The starting design is an 87-residue minibinder that lays a strand and a helix against a bacterial iron-only hydrogenase system regulator. All structures and outcomes described here are computed predictions, not experimental findings.

Target sequence: MDTRIALIGIVLSSNDSVDELNHLLSQYREYIIGRMGLPYREKGISIISVAIDAPGDVISALSGKLGMLPGVSTKTIYAKTPEMPAEKTLTETHKTAPKNAQENTSEKEVGTHL

Starting design: GLKMMMEFLNDILEAIEKGDIIDVMPPYNPEEETMDVTFTRIDKKGNEKETKLHIDDEELIDKFEKEFLKLMKKFEKAILKLAENNQ

Predicted structure:
Amino acid sequence: MDTRIALIGIVLSSNDSVDELNHLLSQYREYIIGRMGLPYREKGISIISVAIDAPGDVISALSGKLGMLPGVSTKTIYAKTPEMPAEKTLTETHKTAPKNAQENTSEKEVGTHL
Amino acid sequence: GLKMMMEFLNDILEAIEKGDIIDVMPPYNPEEETMDVTFTRIDKKGNEKETKLHIDDEELIDKFEKEFLKLMKKFEKAILKLAENNQ
Repeated sequence: MDTRIALIGIVLSSNDSVDELNHLLSQYREYIIGRMGLPYREKGISIISVAIDAPGDVISALSGKLGMLPGVSTKTIYAKTPEMPAEKTLTETHKTAPKNAQENTSEKEVGTHL
Repeated sequence: GLKMMMEFLNDILEAIEKGDIIDVMPPYNPEEETMDVTFTRIDKKGNEKETKLHIDDEELIDKFEKEFLKLMKKFEKAILKLAENNQ
């Protein structure tokens, strides 16, 4: 299984896409290992930083879908540096340590009746 | 108040330093002069904890935003350092 860690920086310049953005992030929740977002009222924008641990095509799909939303700018920094023609990315990953820790399925446990 | 806000921010910092899985996304609410933030963390053992913060003081909201931006930078650094070290 080949996964990579990436940071997706997101800047929303309006509120038009907030609901769609949140919906997209929810669809990829199982791959997201960290998410911090803040409405930055002084600049009239919202800033969201998403750490994702997923196969490269999953990361590309999310980044692409987010980048197509009106008023949304994104920048993705991958753990592994692309050789060409990309500018610079200094990161590499080995294995996915924080991969889906113990799944907290809502399946109830039917224990013995006492 | 200010004490609850600082405790909330410190809890986030602690989670970042421990490498917990975190989720903190303030709902955008332009019609309200308040800020409601939910912070979820999952530790290495899979234990999940949720903390909520409500702020209805504009000065505290401004202070929260400035401190939270510092935490976002620490979060980004932690992620990039993890990838740089190749674990």

The binder's first strand pairs with a target strand, Ile22 and Val24 forming backbone hydrogen bonds to the stretch from target Arg35 to Gly37. Its second helix lies across the target's sheet, with Phe68, Met72 and Phe75 gathered around target Met36, and Glu76, Ile79 and Leu80 against target Leu7. Salt bridges join binder Asp23 to target Arg35 and binder Glu65 to target Arg41. Each variant is built on and compared with the reference, the best design so far, initially this one.

## Variant 1: position 35

Glutamate goes in place of binder Met35, a second-strand residue with no lasting target contact. Computed binding goes down. Glu35 forms a salt bridge with target Arg41, but the pairing may not repay the cost of drawing both charges out of water.

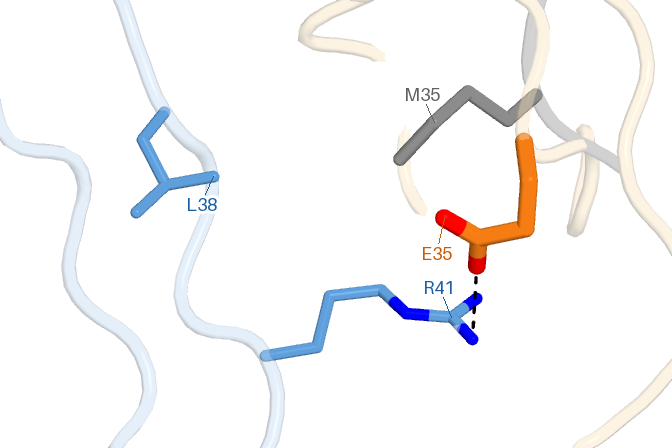
Glutamate (new side chain, orange) in place of binder Met35 (old side chain, gray), with target Leu38 and Arg41 (blue). Throughout, dashed lines are the polar contacts of just the one model drawn; the text goes by what most predictions agree on, which may be fewer bonds.

## Variant 2: position 75

Leucine stands in place of binder Phe75, whose ring reaches from the second helix to target Gly34, Met36, Ser49 and Ala51. The modelled interface deteriorates sharply. The binder can no longer be placed reliably, which suggests that this patch of mostly small residues needs a large side chain to cover it.

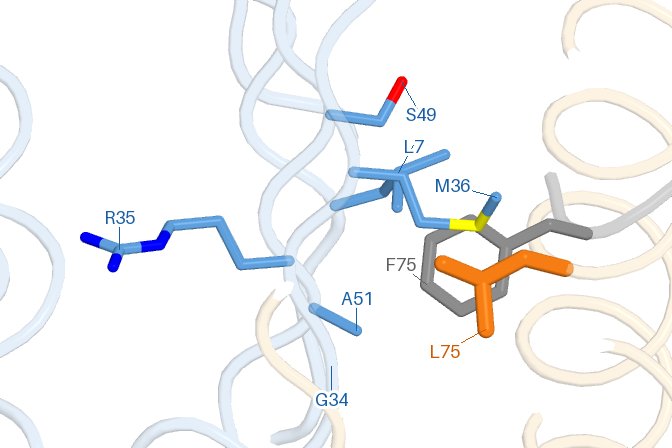
Leucine in place of binder Phe75, with target Leu7, Gly34, Met36, Ser49 and Ala51.

## Variant 3: position 76

Binder Glu76 rests against target Leu7 and Ser49 and hydrogen-bonds to the serine. Valine in its place is predicted to impair binding. Only the Leu7 contact survives. The lost hydrogen bond is a likely cause, and valine's low helix propensity may contribute.

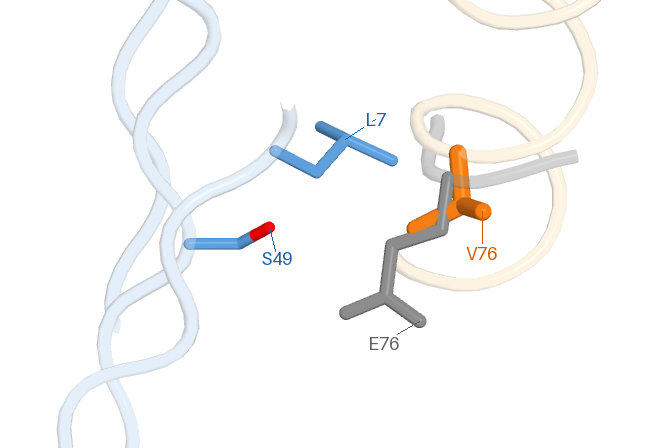
Valine in place of binder Glu76, with target Leu7 and Ser49.

## Variant 4: positions 22 and 25

The binder's first strand takes valine in place of Ile22, which contacts target Arg35 and Met36, and glutamate in place of Met25, which touches target Arg35 and Ile48. The pair underperforms in silico. Val22 keeps the old contacts, while Glu25 trades its packing for a salt bridge to Arg35, and binder Tyr28 exchanges target Pro39 for Val18. Lost nonpolar contact may be responsible, though neither mutation is isolated.

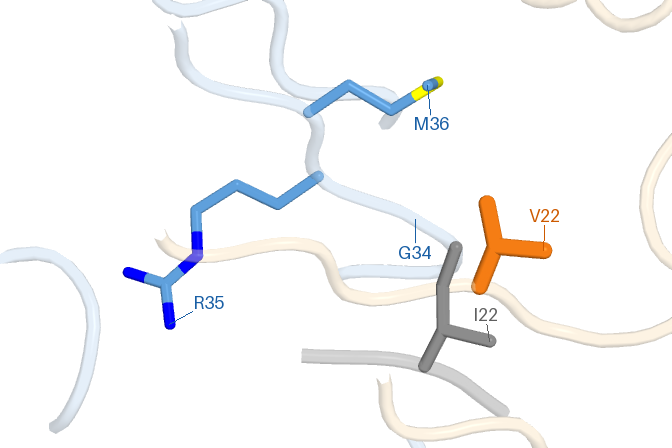
Valine in place of binder Ile22, with target Gly34, Arg35 and Met36.

## Variant 5: positions 69 and 82

On the binder's second helix, isoleucine goes in place of Leu69 and tyrosine in place of Leu82, residues that touch target Leu38 and Ile5 respectively. Computed binding is essentially unchanged, and the reference stays. The binder shifts, yet both positions keep their partners, suggesting some tolerance of shape.

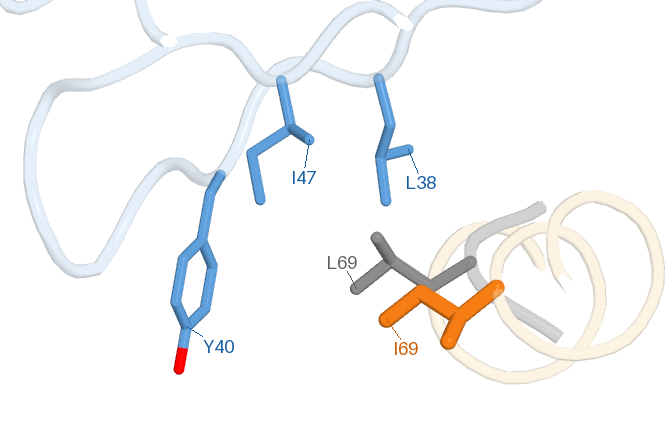
Isoleucine in place of binder Leu69, with target Leu38, Tyr40 and Ile47.

## Variant 6: position 35

This variant has valine in place of binder Met35, which has no stable partner on the target. The modelled interface deteriorates. Val35 finds no partner either, and binder Met25 adds a contact with target Gly37. These contacts do not explain the decline.

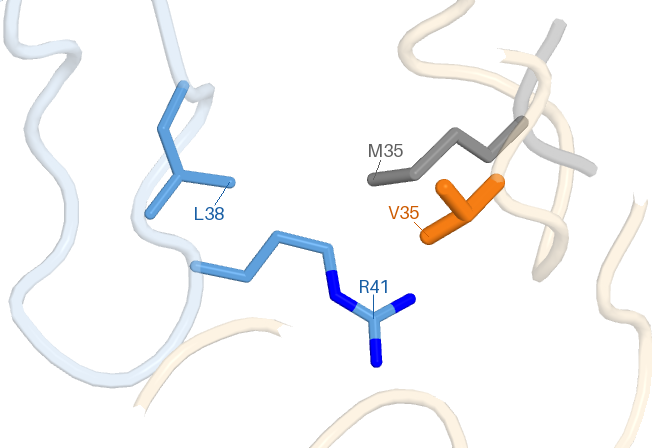
Valine in place of binder Met35, with target Leu38 and Arg41.

## Variant 7: position 25

Isoleucine is put in place of binder Met25, which lies against target Arg35 and Ile48. Computed binding goes down. Ile25 touches target Arg35 and Gly37 but misses Ile48, so methionine's long, flexible chain probably offers something that hydrophobicity alone does not.

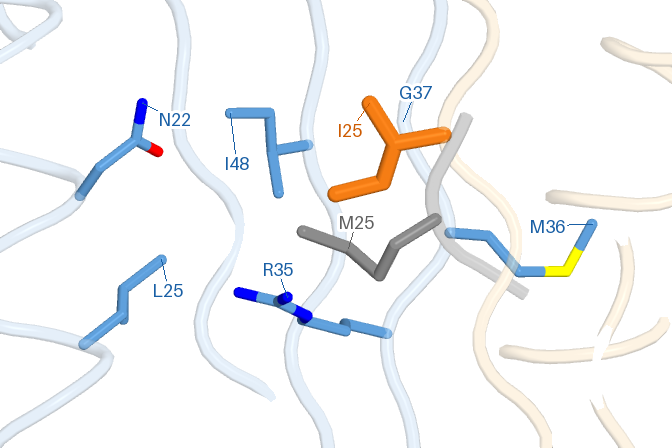
Isoleucine in place of binder Met25, with target residues including Arg35, Gly37 and Ile48.

## Variant 8: positions 22 and 80

The binder receives phenylalanine in place of Ile22, next to target Arg35 and Met36, and asparagine in place of Leu80, which covers target Leu7. Together they are predicted to impair binding. Phe22 adds target Gly34, but Asn80 disengages, binder Glu76 loses its hydrogen bond to target Ser49, and binder Leu82 leaves target Ile5. A loosened helix end is a plausible cause.

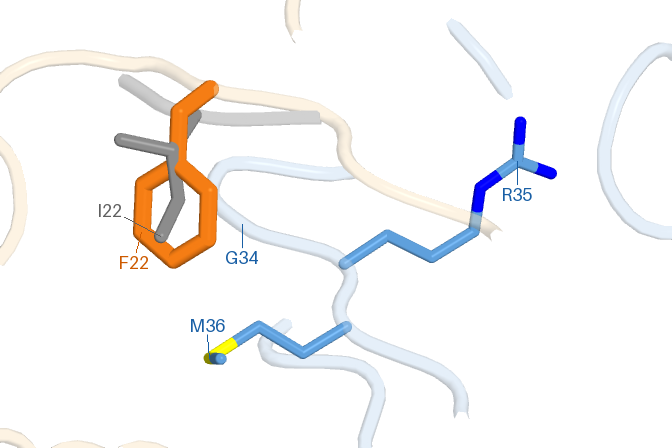
Phenylalanine in place of binder Ile22, with target Gly34, Arg35 and Met36.

## Variant 9: positions 22 and 84

Tyrosine in place of binder Ile22, the neighbour of target Arg35 and Met36, comes with glutamine in place of binder Glu84, a helix residue without a regular contact. Computed binding goes down steeply. Tyr22 adds target Gly34, and Gln84 grazes target Lys80. The binder shifts, its Val24, Tyr28 and Leu82 losing target Met36, Pro39 and Ile5 respectively. The ring may be too bulky for the paired strands, although the two mutations cannot be separated.

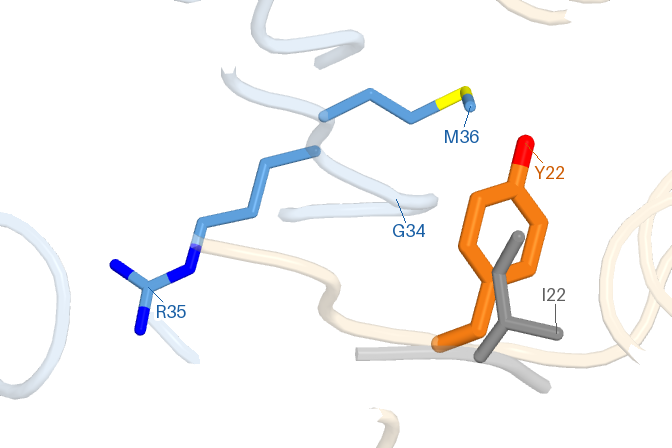
Tyrosine in place of binder Ile22, with target Gly34, Arg35 and Met36.

## Variant 10: positions 71 and 83

The binder's second helix carries tryptophan in place of Leu71, which only brushes target Met36, and histidine in place of Ala83, which meets target Ala79. This combination underperforms in silico. Trp71 remains marginal and His83 makes no lasting contact, though binder Met35 reaches target Pro39. The added bulk seems to gain little while sacrificing a close fit between alanines.

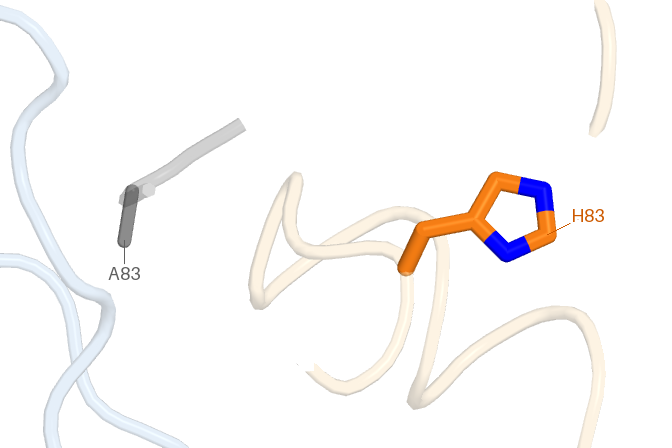
Histidine in place of binder Ala83, with the old binder superposed on the new pose and no target residue near enough to draw.

## Variant 11: position 75

Tryptophan stands in place of binder Phe75, over target Gly34, Met36, Ser49 and Ala51. Computed binding goes up, and this variant becomes the reference. Trp75 retains those partners and adds target Leu7 and Arg35. The broader indole probably fills the space above the small residues more completely, consistent with the large loss seen with leucine.

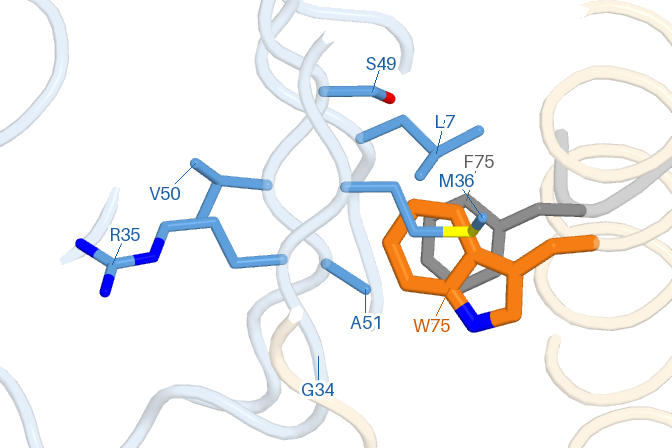
Tryptophan in place of binder Phe75, with target Leu7, Gly34, Arg35, Met36, Ser49 and Ala51.

## Variant 12: positions 24 and 80

Leucine goes in place of binder Val24, which pairs with the target strand and touches its Met36, and aspartate in place of binder Leu80, on target Leu7. The modelled interface deteriorates severely. Leu24 keeps the backbone hydrogen bonds but loses Met36, Asp80 only skims target Ala79, and helix packing against target Arg41 and Ser49 thins. Both strand and helix appear to lose nonpolar support, in unknown proportions.

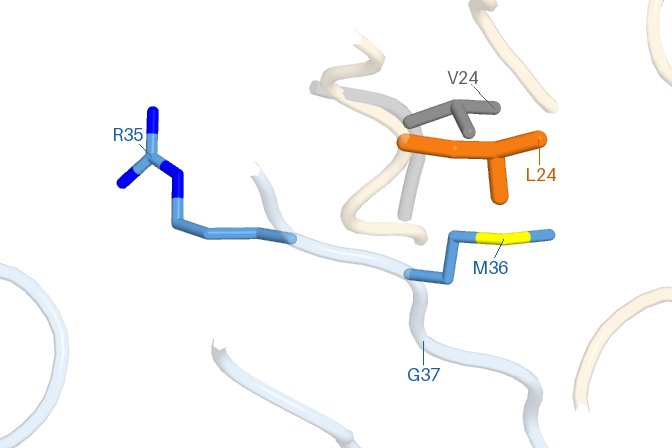
Leucine in place of binder Val24, with target Arg35, Met36 and Gly37.

## Variant 13: positions 65 and 82

Leucine is put in place of binder Glu65, which touches target Leu38 and forms a salt bridge with Arg41, and methionine in place of binder Leu82, on target Ile5. The variant outperforms the reference in silico, and both mutations are carried forward. Leu65 lies against target Leu38 and Pro39, Met82 keeps Ile5, and binder Met25 gains target Met36 and Gly37. Nonpolar packing may be worth more here than the salt bridge, but either mutation could account for the gain.

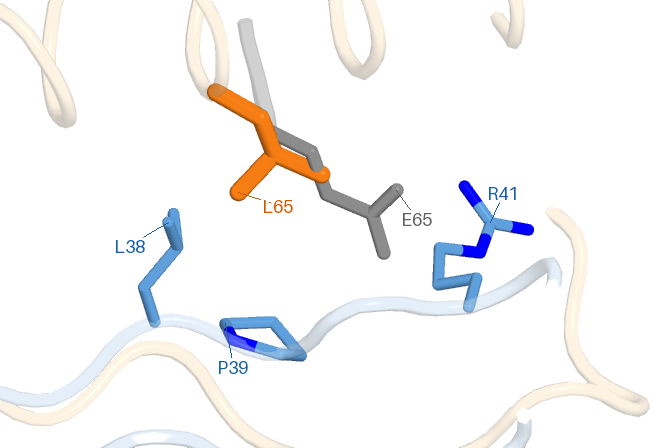
Leucine in place of binder Glu65, with target Leu38, Pro39 and Arg41.

## Variant 14: position 42

The binder's second strand takes valine in place of Ile42, which makes no sustained target contact. Computed binding holds level, and the mutation is not kept. Val42 is likewise unengaged, so trimming it presumably leaves the interface undisturbed.

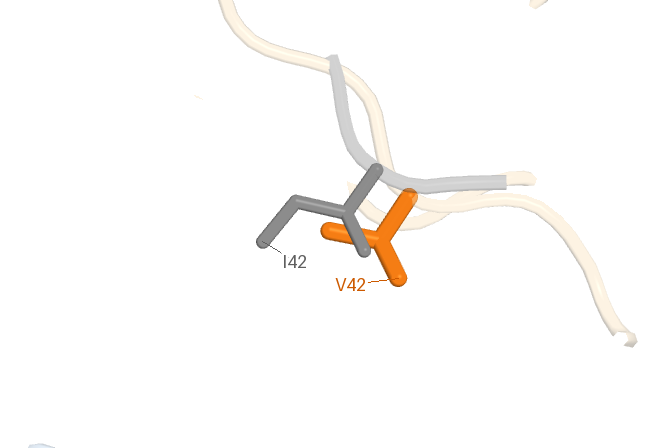
Valine in place of binder Ile42, with no target residue near enough to draw.

## Variant 15: positions 65 and 72

Histidine goes in place of binder Leu65, on target Leu38 and Pro39, and arginine in place of binder Met72, which in the reference touches target Met36, Gly37, Ile47 and Ser49. The mutations are predicted to impair binding. His65 retains only Leu38, while Arg72 lies against Met36 and Ile47 and hydrogen-bonds to their backbone. Those bonds may not compensate for bringing a charge onto a largely nonpolar patch, and the histidine may also contribute.

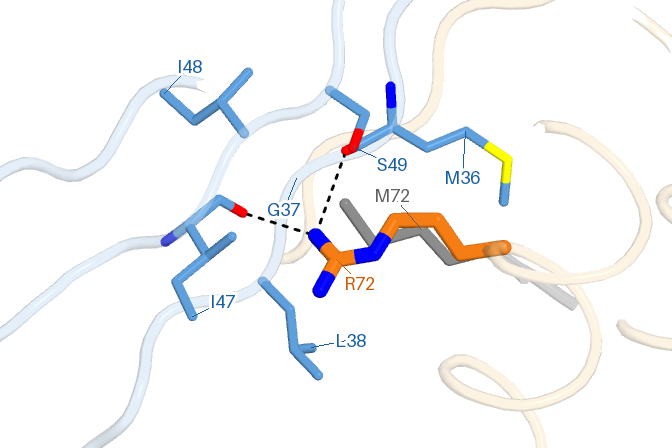
Arginine in place of binder Met72, with target residues including Met36, Gly37, Ile47 and Ser49.

## Variant 16: positions 25 and 75

Glutamine in place of binder Met25, which spans target Arg35 to Gly37 and Ile48, accompanies histidine in place of binder Trp75, which covers the patch around target Gly34 and Ala51. Computed binding goes down markedly. Gln25 touches only Arg35, with a hydrogen bond, and His75 reaches only target Gly34 and Met36. Smaller, more polar side chains probably leave too much surface uncovered, in line with earlier variants at both positions.

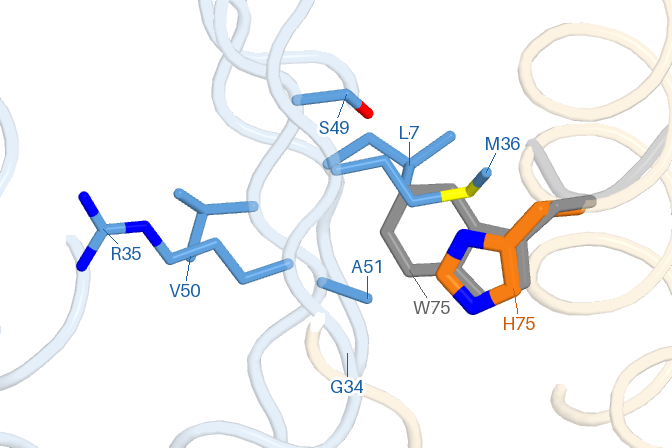
Histidine in place of binder Trp75, with target Leu7, Gly34, Met36, Ser49 and Ala51.

## Variant 17: position 76

This variant has glutamine in place of binder Glu76, the partner of target Leu7 and Ser49. The modelled interface neither improves nor deteriorates appreciably, so glutamate stays. Gln76 preserves the Leu7 contact and the hydrogen bond to Ser49. Taken with the valine result, this suggests that the bond matters more than the charge.

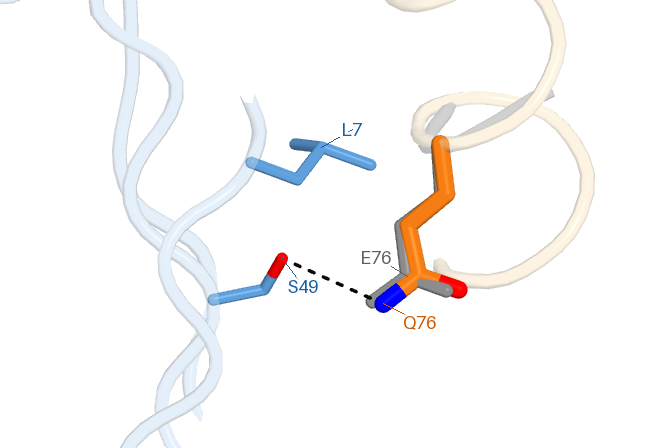
Glutamine in place of binder Glu76, with target Leu7 and Ser49.

## Variant 18: position 23

Binder Asp23, on the first strand, forms a salt bridge with target Arg35. With leucine in its place, the design underperforms in silico. Leu23 leans on the arginine but cannot pair with its charge, and binder Met25 and Met72 both lose target Gly37. The salt bridge plausibly helps to seat the strand.

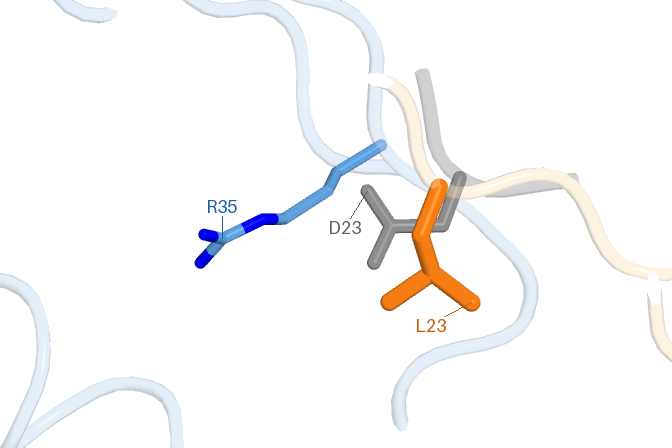
Leucine in place of binder Asp23, with target Arg35.

## Variant 19: positions 11 and 68

The binder receives glutamate in place of Asp11, a first-helix residue with no persistent target contact, and tyrosine in place of Phe68, which in the reference touches target Met36. The modelled interface improves, and the variant becomes the reference. Tyr68 covers target Met36, Gly37 and Leu38 and hydrogen-bonds to the Gly37 backbone, while Glu11 stays unengaged. Binder Tyr28 gains hydrogen bonds to target Asn22 and Ser46, although binder Met25 loses target Met36 and Ile48. The new hydroxyl is the likelier source of the gain, but it is not tested alone.

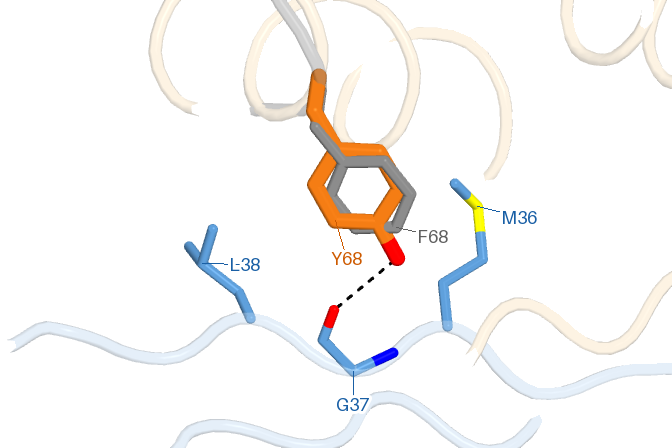
Tyrosine in place of binder Phe68, with target Met36, Gly37 and Leu38.

## The resulting design

Variant 19 is the best design overall, with a confidently modelled interface and far better computed binding than the start. It carries glutamate in place of Asp11, leucine in place of Glu65, tyrosine in place of Phe68, tryptophan in place of Phe75 and methionine in place of Leu82.

Final sequence: GLKMMMEFLNEILEAIEKGDIIDVMPPYNPEEETMDVTFTRIDKKGNEKETKLHIDDEELIDKFLKEYLKLMKKWEKAILKMAENNQ

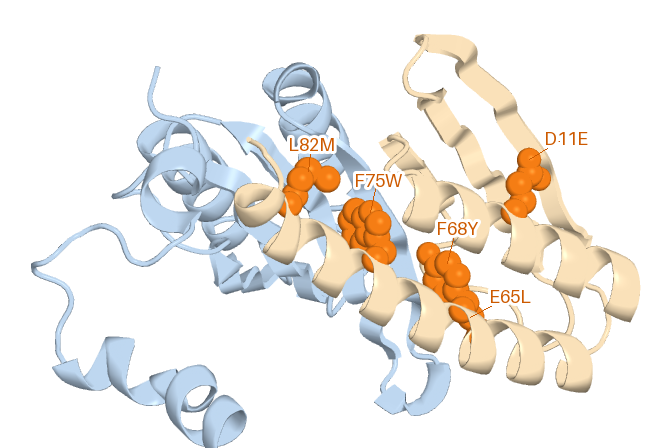
The whole final complex, with the target pale blue, the binder pale orange and the side chains that differ from the start as orange spheres.

The predictions favor a binder that pairs a strand with target Arg35 to Gly37 and covers the adjoining sheet with a largely nonpolar helix face. On the binder's strand, they favor the beta-branched Ile22 and Val24, aspartate at 23 opposite target Arg35, and a flexible methionine at 25. On its helix, the clearest preference is a large aromatic at 75, with tryptophan the best tried. Position 76 suits glutamate or glutamine, either able to hydrogen-bond to target Ser49. Paired mutations give less direct support for tyrosine at 68 and nonpolar side chains at 65, 72 and 80, while 69 and 82 appear tolerant.

The predictions argue against shrinking binder position 75 or exchanging binder Met35 for glutamate or valine and, less certainly, against rings at 22 or added bulk at 24 and 83. They also discourage trading nonpolar packing for a new salt bridge or hydrogen bond: polar contacts fare best in these models when the packing around them is preserved.